Substitutions in a minibinder against an SMI1 / KNR4 family protein

The target is an SMI1 / KNR4 family protein from Bombiscardovia coagulans.

Target sequence: MIADCKDGAVFTSQYKVPQNVDDLVLALPLNRSTAGAYVQFLKQYNVVLFNTEPYIDYCISCDGELLPLEVLFGFSQVDAEDVLATNDMYEYRIPEDYCAIASINYGDLLCLSPQGEVLYWNHEVHDLYLDMTVKDGYLEQNTDLSFVAESFDAFMSMITKTVVEDD

Starting binder: MNKRLVYRDIRRLMRDFGLAVYDALKKGELDEETFEKIREEFERGAEELRKKVAGHEELREYFNGKKEMYDKRIELLFEYLRR

Here is the predicted structure of the unmutated complex.
Amino acid sequence: MIADCKDGAVFTSQYKVPQNVDDLVLALPLNRSTAGAYVQFLKQYNVVLFNTEPYIDYCISCDGELLPLEVLFGFSQVDAEDVLATNDMYEYRIPEDYCAIASINYGDLLCLSPQGEVLYWNHEVHDLYLDMTVKDGYLEQNTDLSFVAESFDAFMSMITKTVVEDD
Amino acid sequence: MNKRLVYRDIRRLMRDFGLAVYDALKKGELDEETFEKIREEFERGAEELRKKVAGHEELREYFNGKKEMYDKRIELLFEYLRR
Repeated sequence: MIADCKDGAVFTSQYKVPQNVDDLVLALPLNRSTAGAYVQFLKQYNVVLFNTEPYIDYCISCDGELLPLEVLFGFSQVDAEDVLATNDMYEYRIPEDYCAIASINYGDLLCLSPQGEVLYWNHEVHDLYLDMTVKDGYLEQNTDLSFVAESFDAFMSMITKTVVEDD
Repeated sequence: MNKRLVYRDIRRLMRDFGLAVYDALKKGELDEETFEKIREEFERGAEELRKKVAGHEELREYFNGKKEMYDKRIELLFEYLRR
């Protein structure tokens, strides 16, 4: 399966779409009124892997930096590519009701907010808040994530193919 | 040296520290002894990366800045666990 984005970049889906996507997404922290484009993407493409070609990155710009995408999560037996496993792992580490939808920049996430925005979660900034009480969880920490796009569709339109130079 | 892979490895070391701490906390197993084991693994990985970046000023400065930030976090976590 192939999806188009900015500059004619094309993705190849690595996995069959499961028949029960509508049931599976009920276990995700998604707002049905704003997550429709992402759910439709899951039904059409499932998991998208980036960096399958040497010296090619697929990036988005955030706060003046190009960030290389790694995976758009979907339904997979590989935990690092699986949206259910990832959201379970990051529960209370990302803001409440936000859904982790992608891995990016070698340890960070993109999240879909209840308002349908795509936001950047930097593990060096938003994880391990020491002023948070353990009893209250991590979600009351710094929730000021960096803005990426006003919608999932807008985010997909931002993805650009970049040829990466050797060292 | 592949700068991209070293940069990636530095970022993943820091992520893996956070994942280990959170996993122990989620299981109700985060105490001073368990946290010390997590810290020792983090330090082992950090020492390997320190050797890799020693001859590369930009990556060395990047690594040192992040290590210092995490050292402060580790100190505060120990203070929390000792209360």

All structures and outcomes here are a model's predictions, and none was measured in a lab.

1. L25A shortened a leucine in the binder's first helix that lay against target Y138. Predicted binding was essentially unchanged, so the starting binder remained the template, the best design so far. Alanine kept no lasting contact, suggesting that the leucine had contributed little.

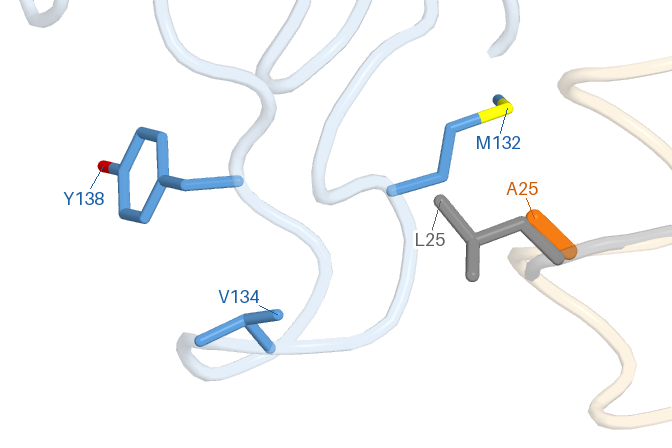
L25A near target M132, V134 and Y138, with the old side chain gray, the new one orange and target residues blue. Throughout, dashed lines are the polar contacts of just the one model drawn; some don't hold up in repeat predictions, and the text doesn't count them.

2. R8Y, R73H and L77Y came together. In helix 1, R8 had touched target Y106; in helix 3, R73 and L77 had met target L130, and R73 also hydrogen-bonded to the target's E124 backbone. This variant was predicted to bind worse. The binder shifted: Y8 hydrogen-bonded to target D57, H73 moved to L128 and Y77 reached M132, but binder R11 loosened its hold on target H123. Those gains apparently did not cover the losses, though no single substitution can be blamed.

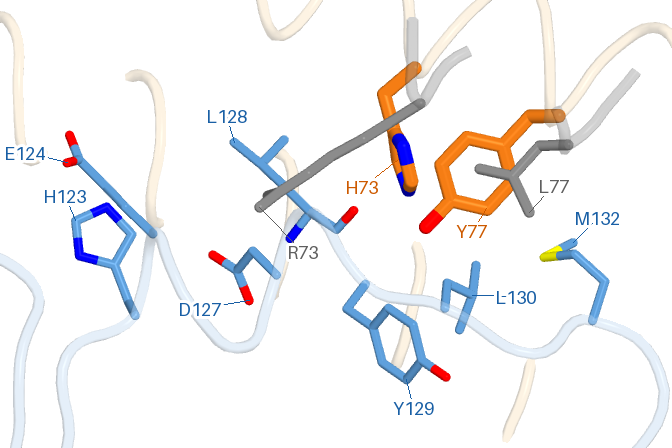
R73H and L77Y beside target E124, L128, L130 and M132.

3. L77I alone changed the shape of the side chain resting on target L130. It was expected to hurt. Isoleucine lost that contact, and farther away binder K26 let go of target D88. Branching close to the backbone may have left it poorly shaped to reach L130.

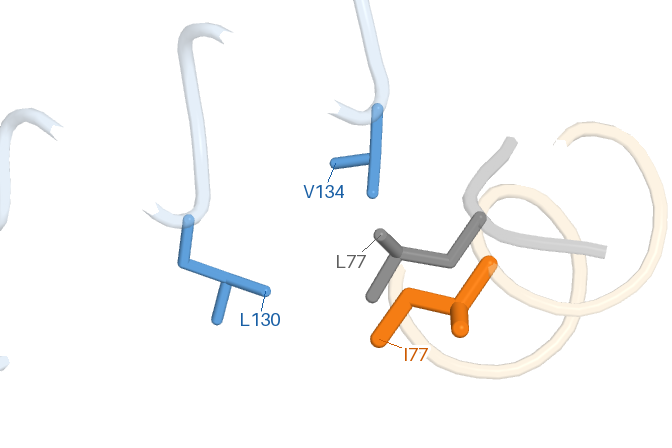
L77I with target L130 and V134.

4. L19P replaced a helix 1 leucine nestled against target M89 and Y90. The variant was predicted to bind much more weakly. Proline touched target R93 instead, and binder K26 and V21 lost their partners. Proline lacks the backbone NH needed within a helix, so it probably disturbed this whole stretch.

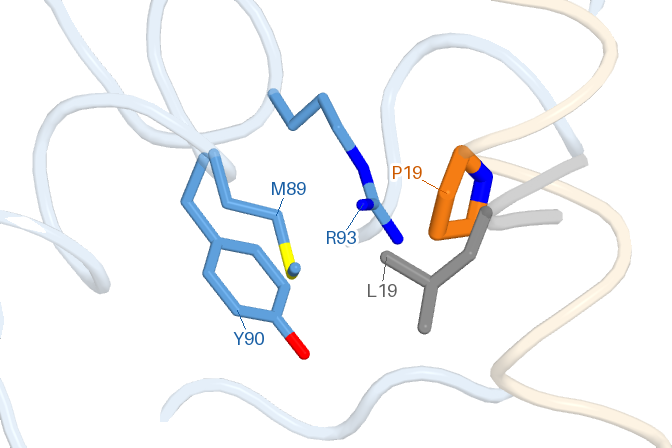
L19P facing target M89, Y90 and R93.

5. K3E reversed a charge near the binder's N-terminus, where lysine had touched target D167. Binding was predicted to weaken. Glutamate found no stable partner, the pose moved, and binder L76 came off target L130. Repulsion from the target's acidic tail is a plausible cause.

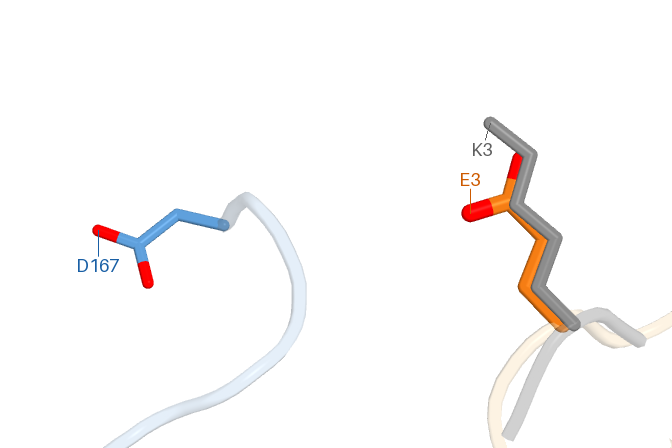
K3E and target D167.

6. L25Y put an aromatic ring in place of the leucine touching target Y138. The prediction was for worse binding. Tyrosine made no lasting contact, and binder V21 left target L128. Since alanine had lost the Y138 contact harmlessly, the ring's bulk seems the likelier problem.

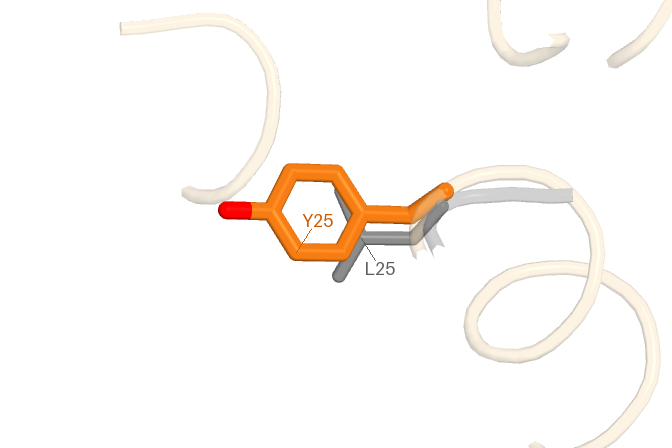
L25Y with the old binder laid onto the new pose and no target residue close enough to draw.

7. R73W replaced the helix 3 arginine that touched target L130 and hydrogen-bonded to the E124 backbone. It was predicted to bind more tightly and became the template. Tryptophan lay against target D127 and hydrogen-bonded to its backbone, while binder M69 and Y70 took over from V21 in contacting target L128. The indole offers a broad face and an NH donor, which may have seated helix 3 better. The smaller histidine had met L128 rather than D127, albeit alongside other substitutions.

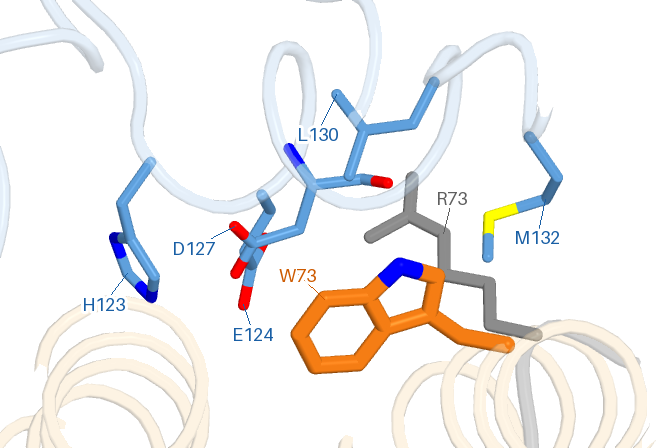
R73W among target E124, D127, L130 and M132.

8. L19E, Y22L and L76F were combined on the new template. L19 had contacted target M89 and Y90, Y22 had lain against R93 and L139, and L76 had grazed M132. The set was predicted to be very damaging. E19 hydrogen-bonded to target Y90 but lost M89, L22 kept only R93, and F76 reached D131 and V134. Reduced nonpolar contact along helix 1 could be responsible, but the effects cannot be separated.

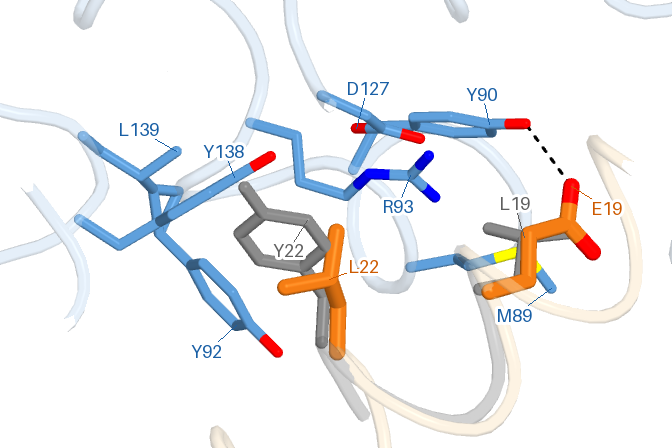
Y22L and L19E near target M89, Y90, R93 and L139.

9. R11Q, R15K and L19E all fell in helix 1. R11 had formed salt bridges with target D108 and E124 and hydrogen bonds with N105 and H123; R15 had touched G107 and H123, and L19 had touched M89 and Y90. Predicted binding was far worse, and the model could not place the binder reliably. Losing R11 is an obvious suspect because glutamine cannot form salt bridges, although L19E was also present in the previous variant.

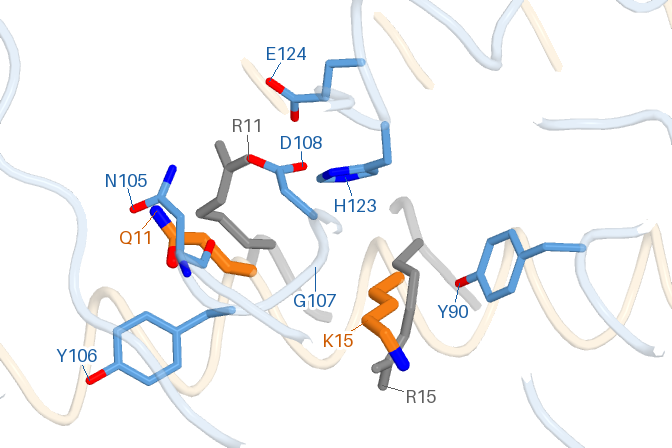
R11Q and R15K with target N105, G107, D108, H123 and E124.

10. R8L, K26R and L76Q altered the arginine on target Y106, the lysine bonded to both the side chain and backbone of D88, and the leucine skimming M132. Together they were expected to hurt badly. L8 still met target Y106 and R26 kept the salt bridge, but the hydrogen bond to D88's backbone vanished and Q76 had no regular partner. Binder R15 also lost its backbone hydrogen bond to target H123. These small losses may have added up, but they do not clearly explain so large a drop.

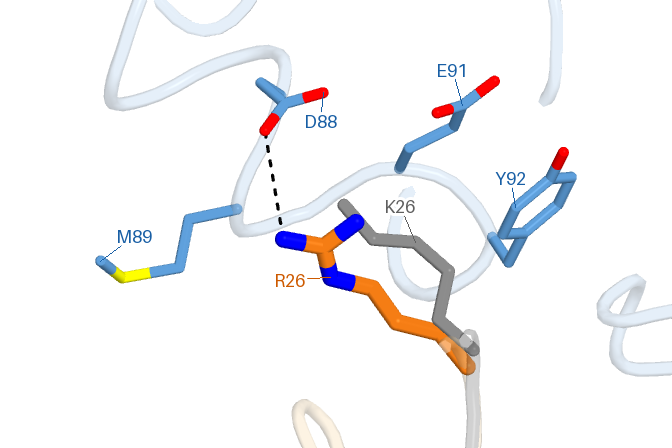
K26R next to target D88, M89, E91 and Y92.

11. Y80W enlarged a ring near the end of helix 3 that leaned on target V134. It was predicted to be tolerated, with no clear gain, and the template stayed. Tryptophan met the same valine, suggesting that this edge of the site had room for bulk but no particular use for it.

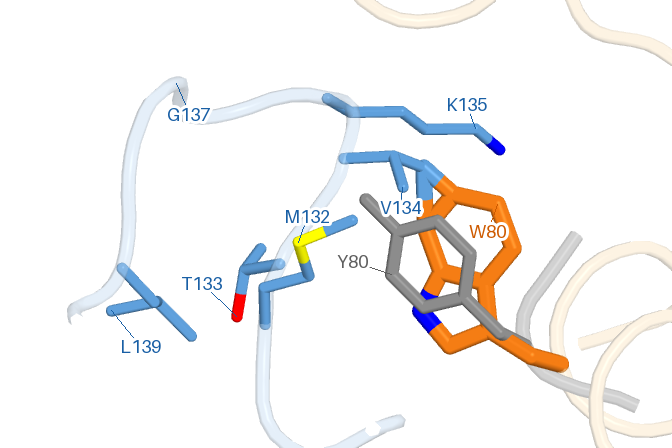
Y80W by target M132, V134 and L139.

12. Y70F removed a hydroxyl from a helix 3 tyrosine that hydrogen-bonded to target D127 and lay against D127 and L128. Much weaker binding was predicted. F70 and binder W73 now touched target Y129, while binder M69 lost L128. With only the hydroxyl changed, its hydrogen bond probably helped hold this template's helix in register.

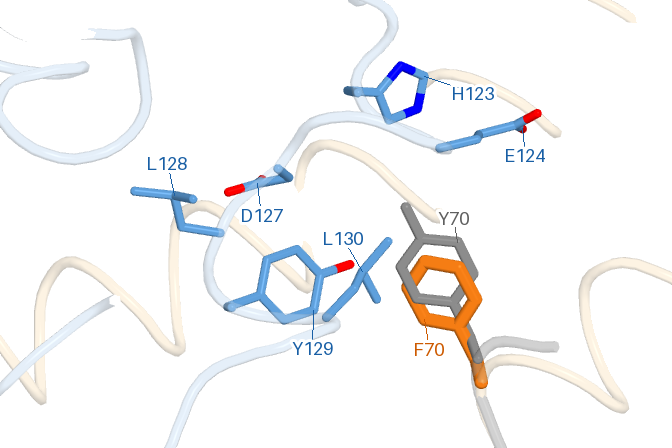
Y70F with target D127, L128 and Y129.

13. R4H, L25E and M69F touched three separate patches. R4 had formed a salt bridge with target D57 and a hydrogen bond with Y106, L25 had met G137, Y138 and L139, and M69 had rested on L128. The variant was predicted to bind far worse, and its placement was too uncertain to read contacts from. Mostly neutral histidine would be a poor partner for D57, but the new acid or the rigid ring could also have contributed.

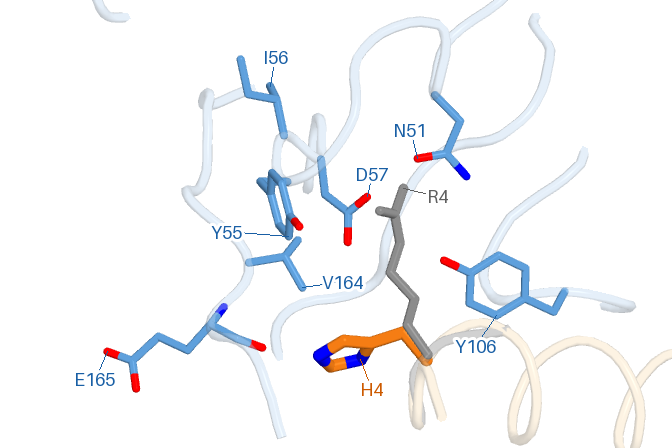
R4H near target D57, Y106 and V164, with the variant laid onto the earlier design's pose.

14. R8I, R15N and R83W replaced three arginines. R8 had touched target Y106, R15 had contacted G107 and H123, and R83, at the binder's C-terminus, had no regular partner. The combination was expected to hurt considerably. I8 stayed on target Y106, but binder Y7 left it; N15 kept its neighbors without the backbone hydrogen bond to H123; and W83 found nothing. Removing so much positive charge opposite an acidic target may have mattered, though no substitution was isolated.

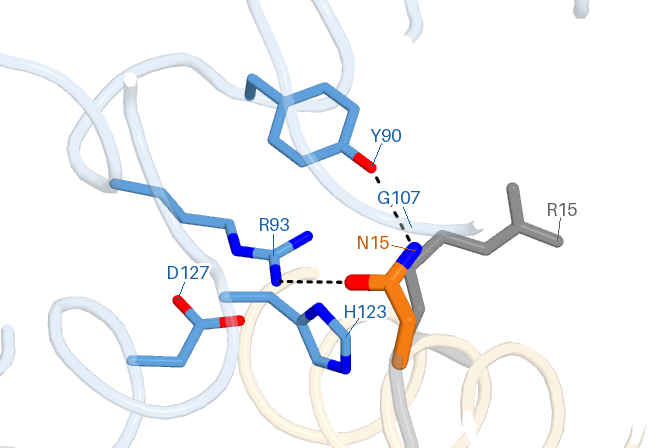
R15N beside target Y90, G107 and H123.

15. R12Y, L19R and Y80L changed the arginine paired with target E70, the leucine on M89 and Y90, and the tyrosine on V134. This variant was predicted to bind better and was adopted as the template. Y12 hydrogen-bonded to target E70 and added contact with Y106 and G107. R19 hydrogen-bonded to Y90 and, unlike proline or glutamate, retained M89, despite the like charge of target R93 nearby. L80 only brushed V134. The richer helix 1 contacts plausibly explain the gain, but the credit belongs to the set.

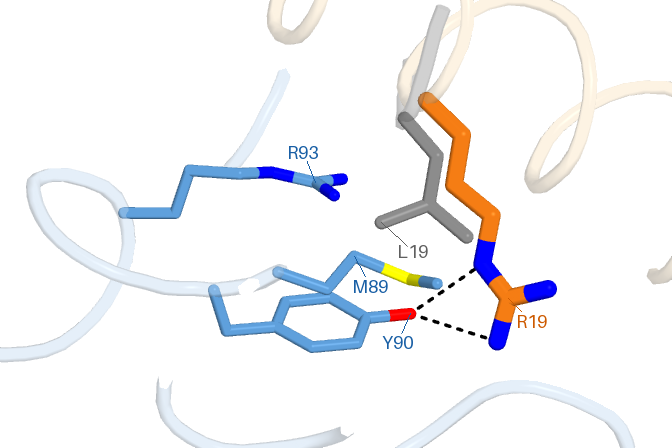
L19R against target M89, Y90 and R93.

16. K66E reversed the charge of a helix 3 lysine that lay against target E124 and formed a salt bridge with it. It was predicted to be severely damaging and was not kept. No dependable binding arrangement emerged, most likely because attraction had become repulsion at an acid that binder R11 also engaged.

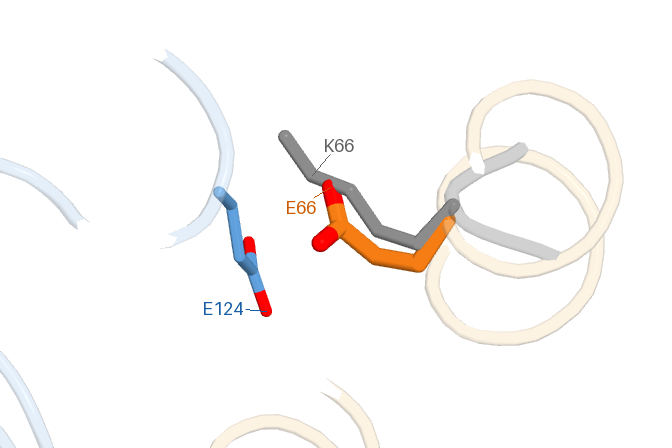
K66E opposite target E124, with the variant laid onto the earlier design's pose.

The best design was variant 15, carrying R12Y, L19R, R73W and Y80L. It was predicted to bind far better than the starting binder, with a confidently modelled interface.

Final binder: MNKRLVYRDIRYLMRDFGRAVYDALKKGELDEETFEKIREEFERGAEELRKKVAGHEELREYFNGKKEMYDKWIELLFELLRR

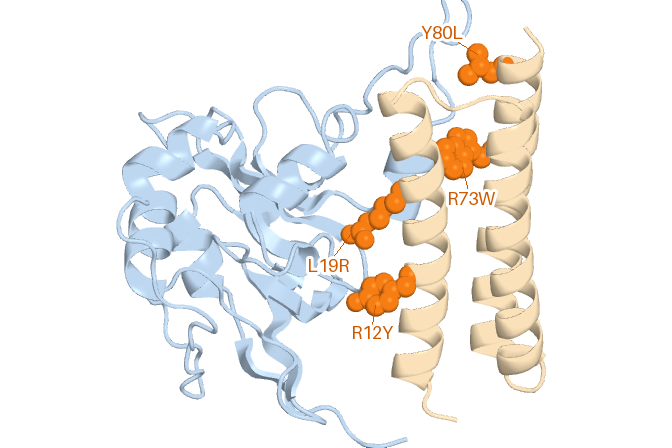
The final complex, with the target pale blue, the binder pale orange and side chains that differ from the start as orange spheres.

For this target, the predictions favor positive side chains facing its acids: binder R4 at D57, R11 at D108 and E124, K26 at D88 and E91, and K66 at E124. Only K66 was tested alone. Along helix 1, they favor binder Y7, R8 and Y12 around target Y106, R15 at H123, and Y22 on R93. Position 19 appears to need a long side chain that reaches target M89, as leucine and arginine did.

On helix 3, the predictions favor tryptophan at 73, with M69 and Y70, covering target D127 and L128. The Y70 hydroxyl seems worth keeping, although its hydrogen bond was absent from the final model. Position 80 looks permissive, and position 25 tolerated alanine.

They argue against acids at binder positions 3 and 66, proline within helix 1, tyrosine at 25 and isoleucine at 77. Glutamate at 19 and replacements of R8 or R15 also fared poorly, though only in combinations.